Designing a minibinder for a DUF6438 domain

The surface covered by the binder is a stretch of beta sheet and its bordering loops on a DUF6438 domain-containing protein from Sphingomonadaceae. Acidic and basic side chains crowd the sheet, with prolines, tyrosines and a methionine providing nonpolar patches around them. All structures and binding effects here are inferred by computation, not observed.

The target sequence is MNIVMHALLIATAAAATPARPTPERIVYETGPCFGFCPAYRVTVSSTGQGVFEGGRFTAVKGRRAFRVTPAQFAAFRAALQPERPIGKRLLGGDAGCQSMATDQITVDVRWIGGAGRPSYLSAYFGCDMDRNAILFRRLRTAPQALPIAGFIGDPHRPK

The starting binder, 63 residues long, is GDFFDFLEDAPLRFFRRNGFTRERIARIAGFSPEQARRFSDLFLAHEAYRRLRNELWFRRELA

In silico complex, binder last:
């Protein structure tokens, strides 16, 4: 009586490779106003890399690389987090401003990489200023967490 | 690069080459034509270019 025993197949599950192993980055961009508003873009990574791109009314013009500490990145991320949308949020113009002032900046923020889905916020500071005062204060002050004050400079500095 | 000082006219030339009216540029920037009357063409084109670039980036990131 021949009994054929089939060997138990032991399948080893390979660990899944992350589909998107990109480090978390935040891109903060502010544009011109009617006046001396520093216009720049700053990109910071959870890996400690920073790039400042200065334009009109900044002390540093063009690209400047710099280092960001883990504490500085965390503080900047935390300052912006209450305003991070799910997906995309555009505030300005026909998109529901009941009152609108002219001559204000726009702030764009992009959240890229890490474990979360990408997010994009664009906020015109002239839109319903009383209603949005907290939002605009948070956006305006968030860059203070980063070591870029010297790159931005004083827009009212005499020549 | 894709970051311009707002007095650079490369964004405005981009929109004009592609047949965009001032009214369409203003809407891309987030302004009605009426709201946009106080802004120069250079300013509107700069704002519109930045928003368009960032919206195209967002669309690609979701793809």
């Amino acid at each position: 009586m021949n009994i054929v025993m089939h060997a138990l197949l032991i399948a080893t599950a390979a660990a899944a490779t992350p589909a998107r192993p990109t480090p978390e980055r935040i891109v903060y961009e502010t544009g011109p106003c009617f006046g001396f508003c520093p216009a720049y873009r700053v990109t910071v990574s959870s890996t400690g890399q920073g790039v400042f791109e200065g334009g009109r009314f900044t002390a540093v013009k063009g690209r400047r690389a710099f280092r960001v500490t883990p504490a500085q990145f965390a503080a900047f991320r935390a300052a912006l987090q209450p305003e991070r949308p799910i997906g995309k949020r555009l505030l300005g113009g026909d998109a529901g401003c009941q009152s609108m002032a002219t001559d204000q900046i726009t702030v764009d923020v992009r959240w890229i990489g890490g474990a979360g889905r990408p997010s994009y916020l664009s906020a015109y500071f002239g839109c319903d200023m009383d209603r949005n005062a907290i939002l605009f204060r948070r956006l305006r002050t968030a860059p203070q967490a980063l070591p870029i004050a010297g790159f931005i400079g004083d827009p009212h500095r005499p020549k | 690069g894709d970051f311009f000082d707002f007095l650079e006219d490369a964004p405005l030339r981009f929109f004009r080459r592609n047949g965009f009216t001032r009214e369409r540029i203003a809407r891309i920037a987030g302004f009605s034509p009426e709201q946009a009357r106080r802004f120069s063409d250079l300013f509107l084109a700069h704002e519109a270019y930045r928003r368009l670039r960032n919206e195209l980036w967002f669309r690609r990131e979701l793809a």

The binder's opening loop lies by target Arg41, Glu53 and Arg56, and a middle loop meets target Met100 and Tyr124. Its third helix crosses the sheet from target Pro32, past Glu29 and Asp108, to Pro118. Every edit is to the binder, and each variant is built from and compared with the working design, meaning the best so far.

Seemingly, the Glu61Ser variant has higher predicted affinity than the starting design. Both residues, near the end of the third helix, rest against target Pro118. A small neutral side chain may suit this nonpolar neighbor better than a carboxylate, which prefers water. Elsewhere, binder Arg51 gains a salt bridge to target Asp94, while binder Asp5 loosens its hold on target Arg56. This variant becomes the working design.

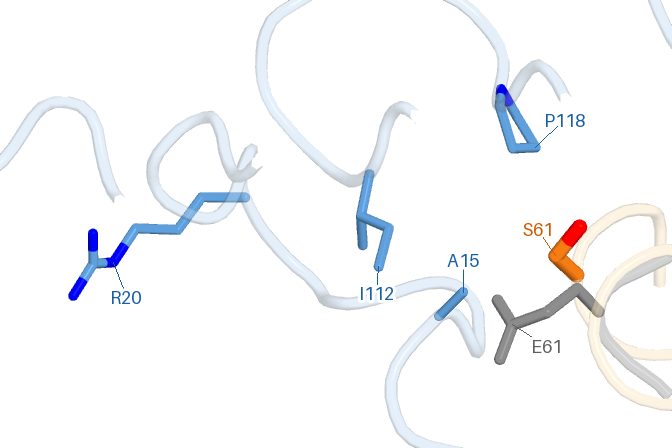
Glu61Ser beside target Ile112 and Pro118, with the old side chain gray, the new one orange and target residues blue. Dashes in these pictures mark polar contacts in a single prediction; the discussion ignores those that don't recur across predictions.

For Tyr49Ile, the computed effect on binding is unfavorable. Neither residue at this third-helix position keeps a steady contact with the target, so direct contacts do not explain the result. Isoleucine branches close to the backbone and may disturb the helix or its packing; the bridge from binder Arg51 to target Asp94 does disappear. Tyr49 stays.

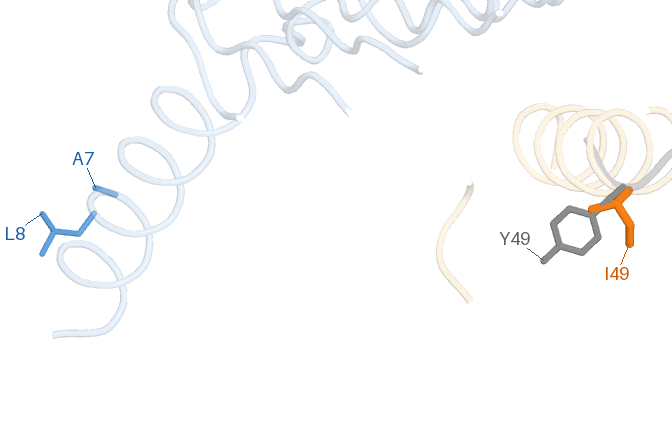
Tyr49Ile with target Ala7 and Leu8.

The Leu42Val variant's predicted affinity decreases. Leucine, in the third helix, only grazes target Arg56, and valine has no lasting contact. The binder shifts, parting its Phe39 from target Tyr124 and its His46 from target Pro32. Valine is shorter and less comfortable in a helix, so leucine may help set the binder's position. It is retained.

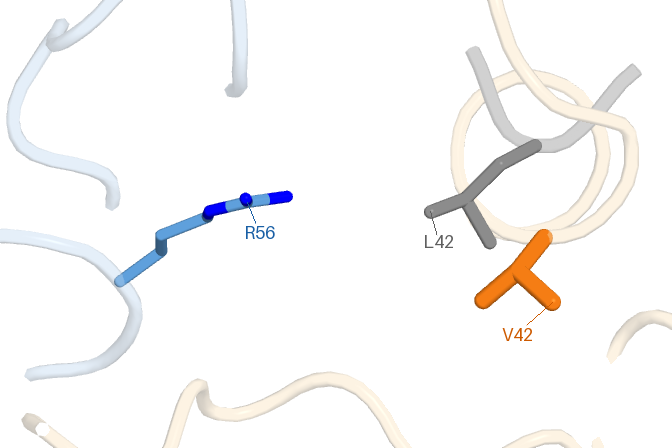
Leu42Val next to target Arg56.

The Leu7Ile/Arg50Gln variant appears to have far lower predicted affinity than the working design. Leu7, in the opening loop, lies against target Gly55. Arg50, midway along the third helix, lies across target Glu29 and Thr106 and forms a salt bridge with Asp108. The variant yields no reliable bound structure. Losing a positive charge among acidic residues is a plausible cause, but the edits are not separated, and both are dropped.

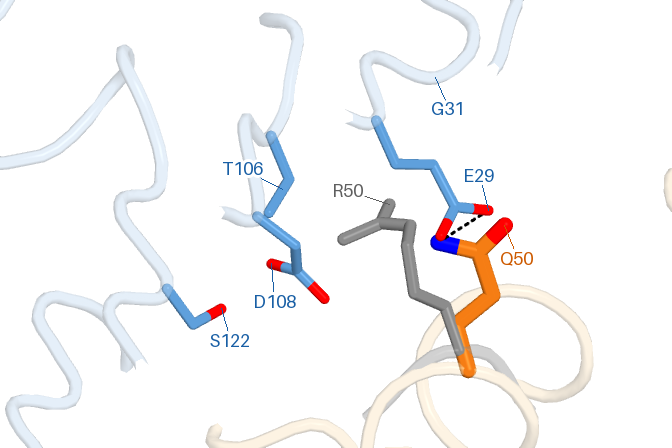
Arg50Gln among target Glu29, Thr106 and Asp108.

The modelled effect of Phe39Arg on binding is strongly unfavorable. The phenylalanine, in the loop before the third helix, sits against target Thr102 and Tyr124. With arginine, the binder cannot be placed with confidence. A charged group probably substitutes poorly for a ring that covers this patch and may also support the binder's fold. Phe39 remains.

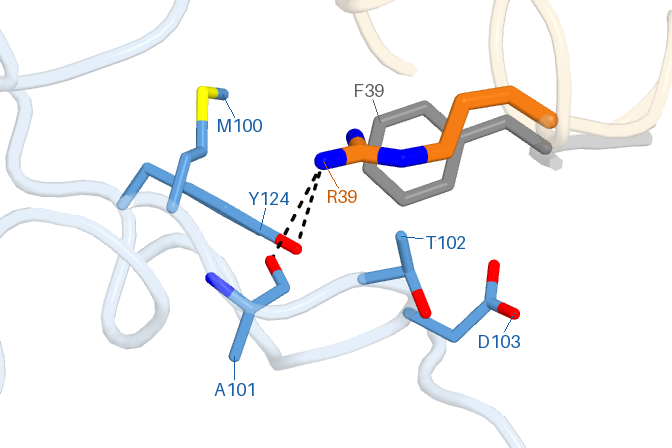
Phe39Arg near target Met100, Thr102 and Tyr124.

With Gly1Ser/Glu47Lys, predicted affinity increases. Serine gives the binder's previously unengaged first residue a hydrogen bond to target Glu53. In the third helix, lysine keeps glutamate's hydrogen bond to target Thr106 and adds one to the backbone of Gln104, where its amino group can donate to a carbonyl as a carboxylate cannot. Binder Asp5 also regains its grip on target Arg56. Either edit could be responsible, and both enter the working design.

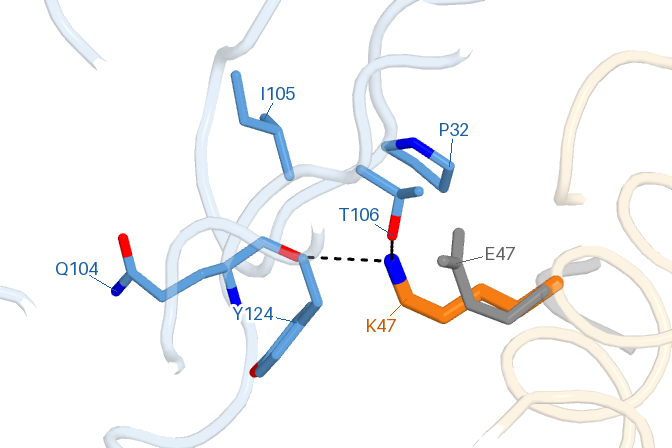
Glu47Lys with target Gln104 and Thr106.

For Phe31Met/Arg50Phe, affinity is predicted to be far lower. Phe31, in the middle loop, nestles against target Met100 and Tyr124. Arg50 by now bridges to both target Glu29 and Asp108 and hydrogen-bonds to the nearby backbone, none of which a phenyl ring can do. No dependable complex emerges. Both Arg50 replacements thus accompany large losses, which suggests that it matters, although neither is tested alone. Both edits are discarded.

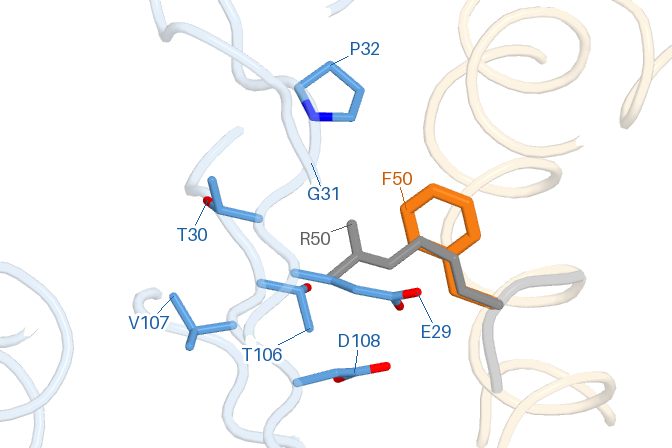
Arg50Phe among target Glu29, Gly31, Thr106 and Asp108.

The computed binding effect of Gln35Leu/Leu62Lys is unfavorable. In the middle loop, leucine keeps glutamine's contact with target Met100 but trades Gly93 for Thr102. At the helix end, lysine loses leucine's faint contact with target Pro118. Binder Arg51 also lets go of target Asp94. The polar glutamine may fit better beside the target's exposed backbone, though the cost could come from either edit. Neither is kept.

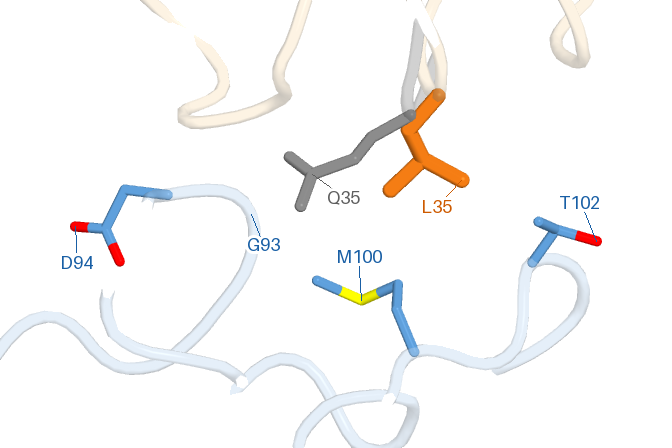
Gln35Leu near target Gly93, Met100 and Thr102.

The Phe43Met/Phe58Tyr variant's modelled affinity rises. Both positions are in the third helix. Methionine still covers target Pro32, though it gives up phenylalanine's contact with Cys33. Tyrosine keeps the ring against target Gly87 and Lys88 and also meets Tyr120. A flexible side chain may mold well to the proline, and a hydroxyl may suit the interface's polar rim, but credit cannot be divided. Both join the working design, even though binder Lys47 loses its hydrogen bond to target Thr106.

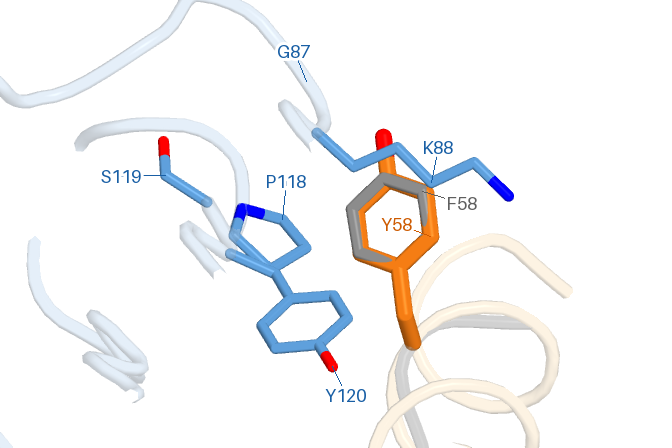
Phe58Tyr against target Gly87, Lys88 and Tyr120.

Ser61Glu seemingly lowers predicted affinity. This restores the original residue, which again touches target Pro118, while the binder's opening loop loses some packing on target Gly55 and Arg56. The substitution has now been tested alone in both directions, and both comparisons favor serine, consistent with a charge being unwelcome beside the proline. Ser61 stays.

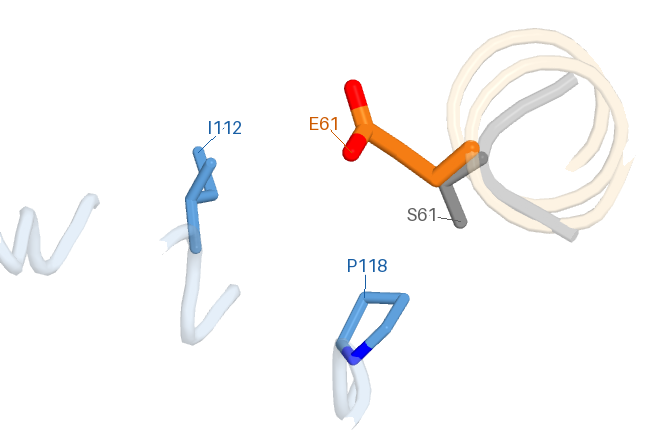
Ser61Glu beside target Ile112 and Pro118.

Arg37Ala/Ser61Glu has an unfavorable modelled effect on binding. Position 37, in the middle loop, has no persistent target contact with either side chain, and Glu61 rests on target Pro118 as before. Binder Arg38 and Phe39 pick up contacts with target Met100, yet the variant is rejected. Since Ser61Glu is unfavorable alone, little can be concluded about alanine.

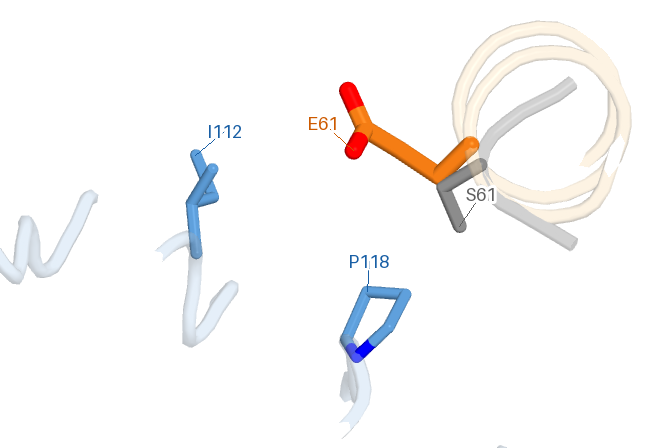
Ser61Glu with target Ile112 and Pro118 in the Arg37Ala/Ser61Glu variant.

For Leu42Tyr/Leu62Ala, expected affinity falls. Tyrosine reaches target Arg56, which Leu42 does not steadily touch, and residue 62 swaps its light contact with target Pro118 for a backbone hydrogen bond to Arg117. However, binder Asp5 loses its packing and backbone hydrogen bond at target Arg56. The larger ring may compete with the opening loop, though the second edit clouds this reading. The working design is unchanged.

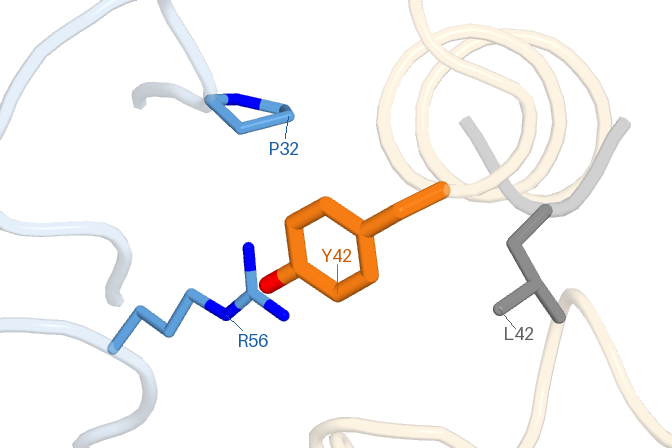
Leu42Tyr near target Pro32 and Arg56.

The Phe6Ser/Ser61Glu variant also seems lower in predicted affinity than the working design. Phe6, in the opening loop, spans target Pro32 and Arg56, whereas serine reaches only the proline. The salt bridge from binder Asp5 to target Arg56 breaks as well. Glu61, still against target Pro118, brings its own cost, so the ring's contribution is uncertain. Both edits are set aside.

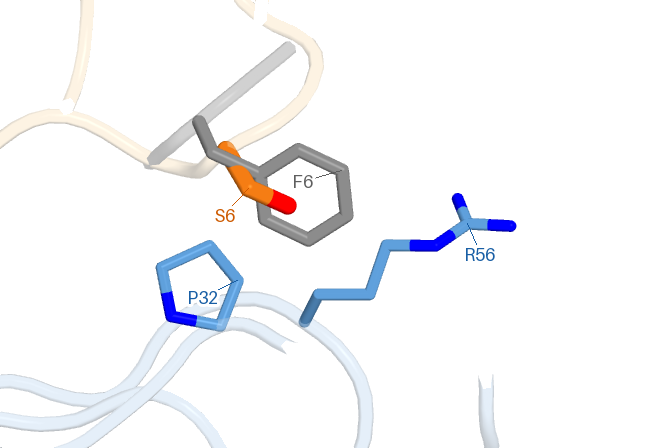
Phe6Ser by target Pro32 and Arg56.

The computed effect of Phe6Tyr on binding is roughly neutral. Tyrosine holds target Pro32 but leaves Arg56, and binder Asp5 again loses its salt bridge. Binder Phe39 and Lys47 recover contacts with target Tyr124 and Thr106, respectively, perhaps compensating. The hydroxyl appears tolerated without helping, so Phe6 remains.

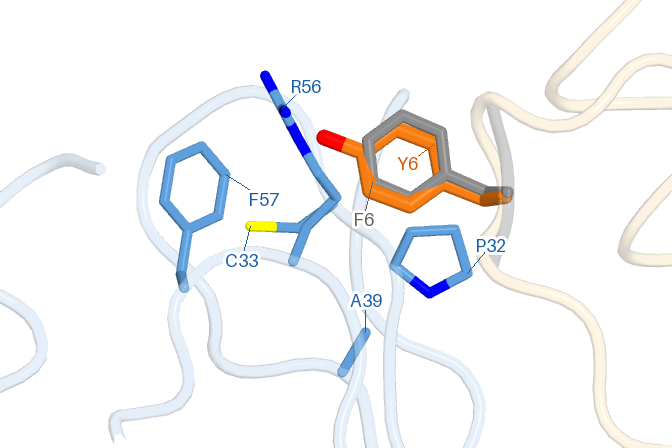
Phe6Tyr by target Pro32, Ala39 and Arg56.

The Leu42Tyr/Ser61Glu variant's predicted affinity decreases. Tyr42 now hydrogen-bonds to target Arg56, a contact leucine lacks, while residue 61 stays on target Pro118. Binder Asp5 again loses its packing and backbone hydrogen bond at Arg56. That repetition supports competition for the arginine, although Glu61 alone could explain the outcome. Neither edit is adopted.

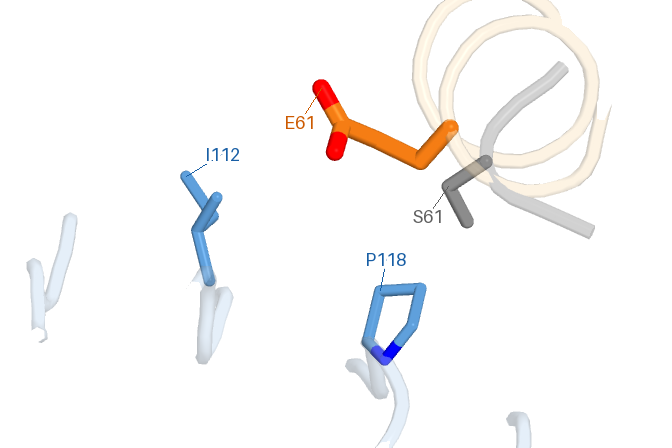
Ser61Glu with target Ile112 and Pro118 in the Leu42Tyr/Ser61Glu variant.

Arg24Glu appears to leave predicted affinity far below that of the working design. Arg24 sits in the second helix with no stable target contact, yet the variant has no trustworthy binding arrangement. Interface contacts cannot account for this. Reversing the charge may upset interactions that hold the binder's own shape. Arg24 is kept.

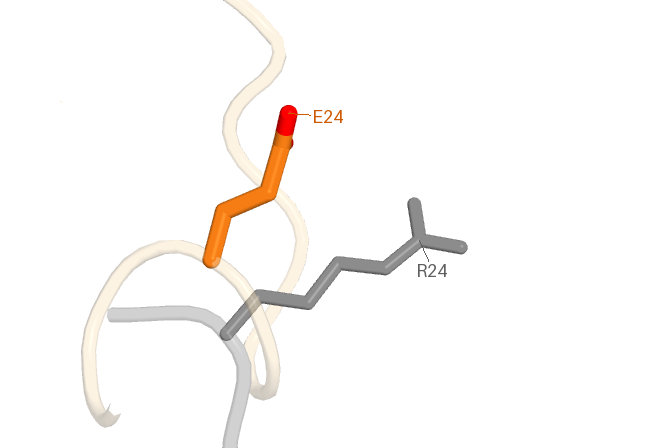
Arg24Glu laid onto the working design's pose, with no target residue close enough to draw.

The modelled binding effect of Phe3Tyr is unfavorable. Phe3, in the opening loop, fits among target Glu29, Tyr40, Arg41, Glu53, Gly54 and Gly55, while tyrosine merely brushes Glu29. Binder Phe4 moves onto part of the vacated site, and binder Ser1 and Asp2 lose their bonds to target Glu53 and Arg41. The site seems to have no room for a hydroxyl. Phe3 stays.

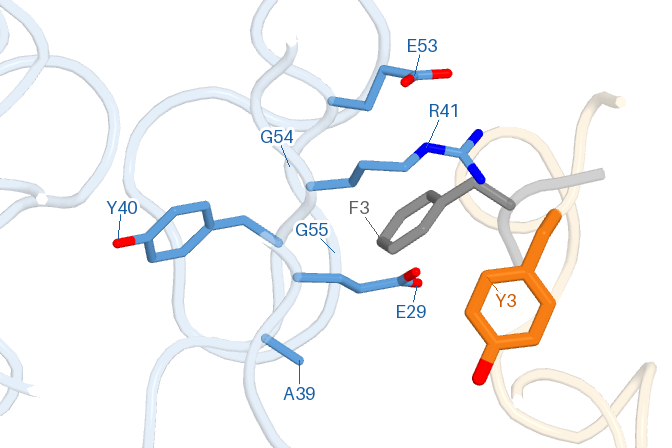
Phe3Tyr among target Glu29, Tyr40, Arg41 and Glu53.

With Phe3Val/Leu62Met, computed affinity drops. Valine reaches only target Arg41 within the phenylalanine's site, and binder Asp2 comes close to the like-charged target Glu53. Methionine touches target Pro118 more fully than Leu62 does. Valine is probably too small to fill the site, though it is not tested alone. Neither edit carries forward.

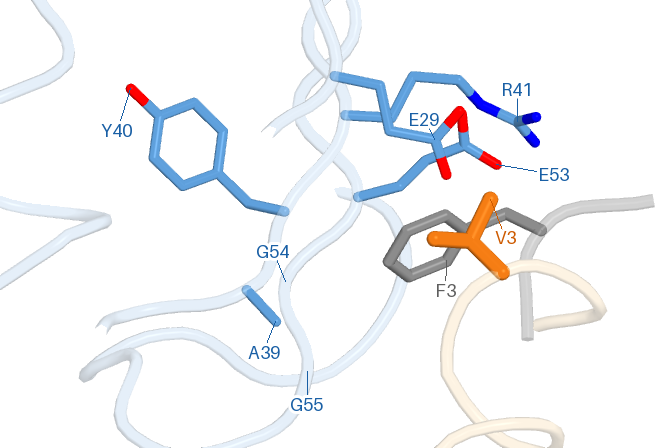
Phe3Val among target Glu29, Tyr40, Arg41 and Glu53.

For Phe3Asn/Arg59Glu, predicted affinity is lower. Asparagine makes no lasting contact in the phenylalanine's site, and binder Ser1 and Asp5 lose hydrogen bonds to the target. In the third helix, Glu59 only skims target Lys88, replacing an arginine with no regular target partner. The loss of ring packing is the likelier cause, given the other position 3 variants. The working design stands.

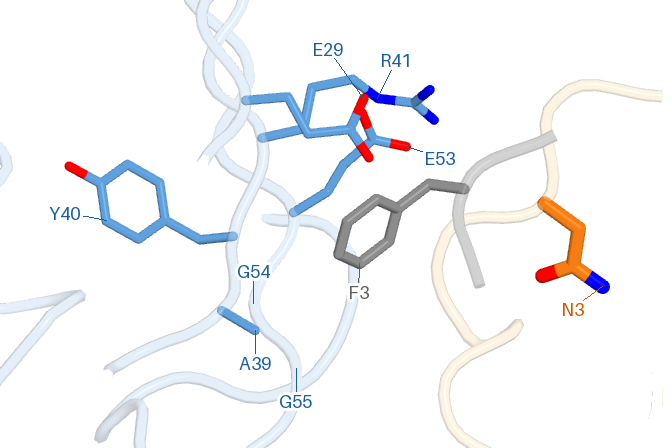
Phe3Asn among target Glu29, Tyr40, Arg41 and Glu53.

The overall best design carries Gly1Ser/Phe43Met/Glu47Lys/Phe58Tyr/Glu61Ser. It is predicted to bind far better than the start, with a confidently modelled interface.

Its sequence is SDFFDFLEDAPLRFFRRNGFTRERIARIAGFSPEQARRFSDLMLAHKAYRRLRNELWYRRSLA

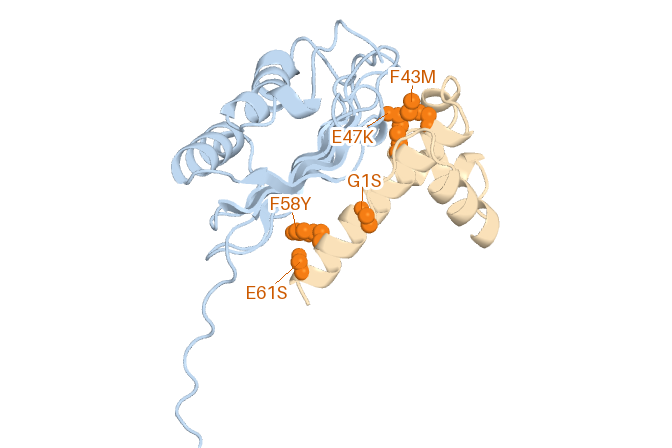
The final complex, with the target pale blue, the binder pale orange and side chains that differ from the start as orange spheres.

For this target, the predictions favor an unmodified phenyl ring at binder position 3, flanked by Ser1, Asp2 and Asp5 engaging target Glu53, Arg41 and Arg56. Position 6 accepts phenylalanine or tyrosine against target Pro32. In the middle loop, they favor keeping Phe31 and Phe39 near target Met100 and Tyr124.

Along the third helix, they favor Arg50 between target Glu29 and Asp108, and a small neutral residue at 61 beside target Pro118. Binder Arg51, Asn54, Glu55 and Trp57 supply further salt bridges, hydrogen bonds and packing, but are untested. Ser1 with Lys47, and Met43 with Tyr58, are supported only as pairs, and Lys47 has no steady contact in the final model.

The predictions argue against replacing Phe3, removing the charge at 50, or putting arginine at 39 or glutamate at 61. They also favor leaving Arg24, Leu42 and Tyr49 alone, since residues that scarcely meet the target may still hold the binder in the shape it needs.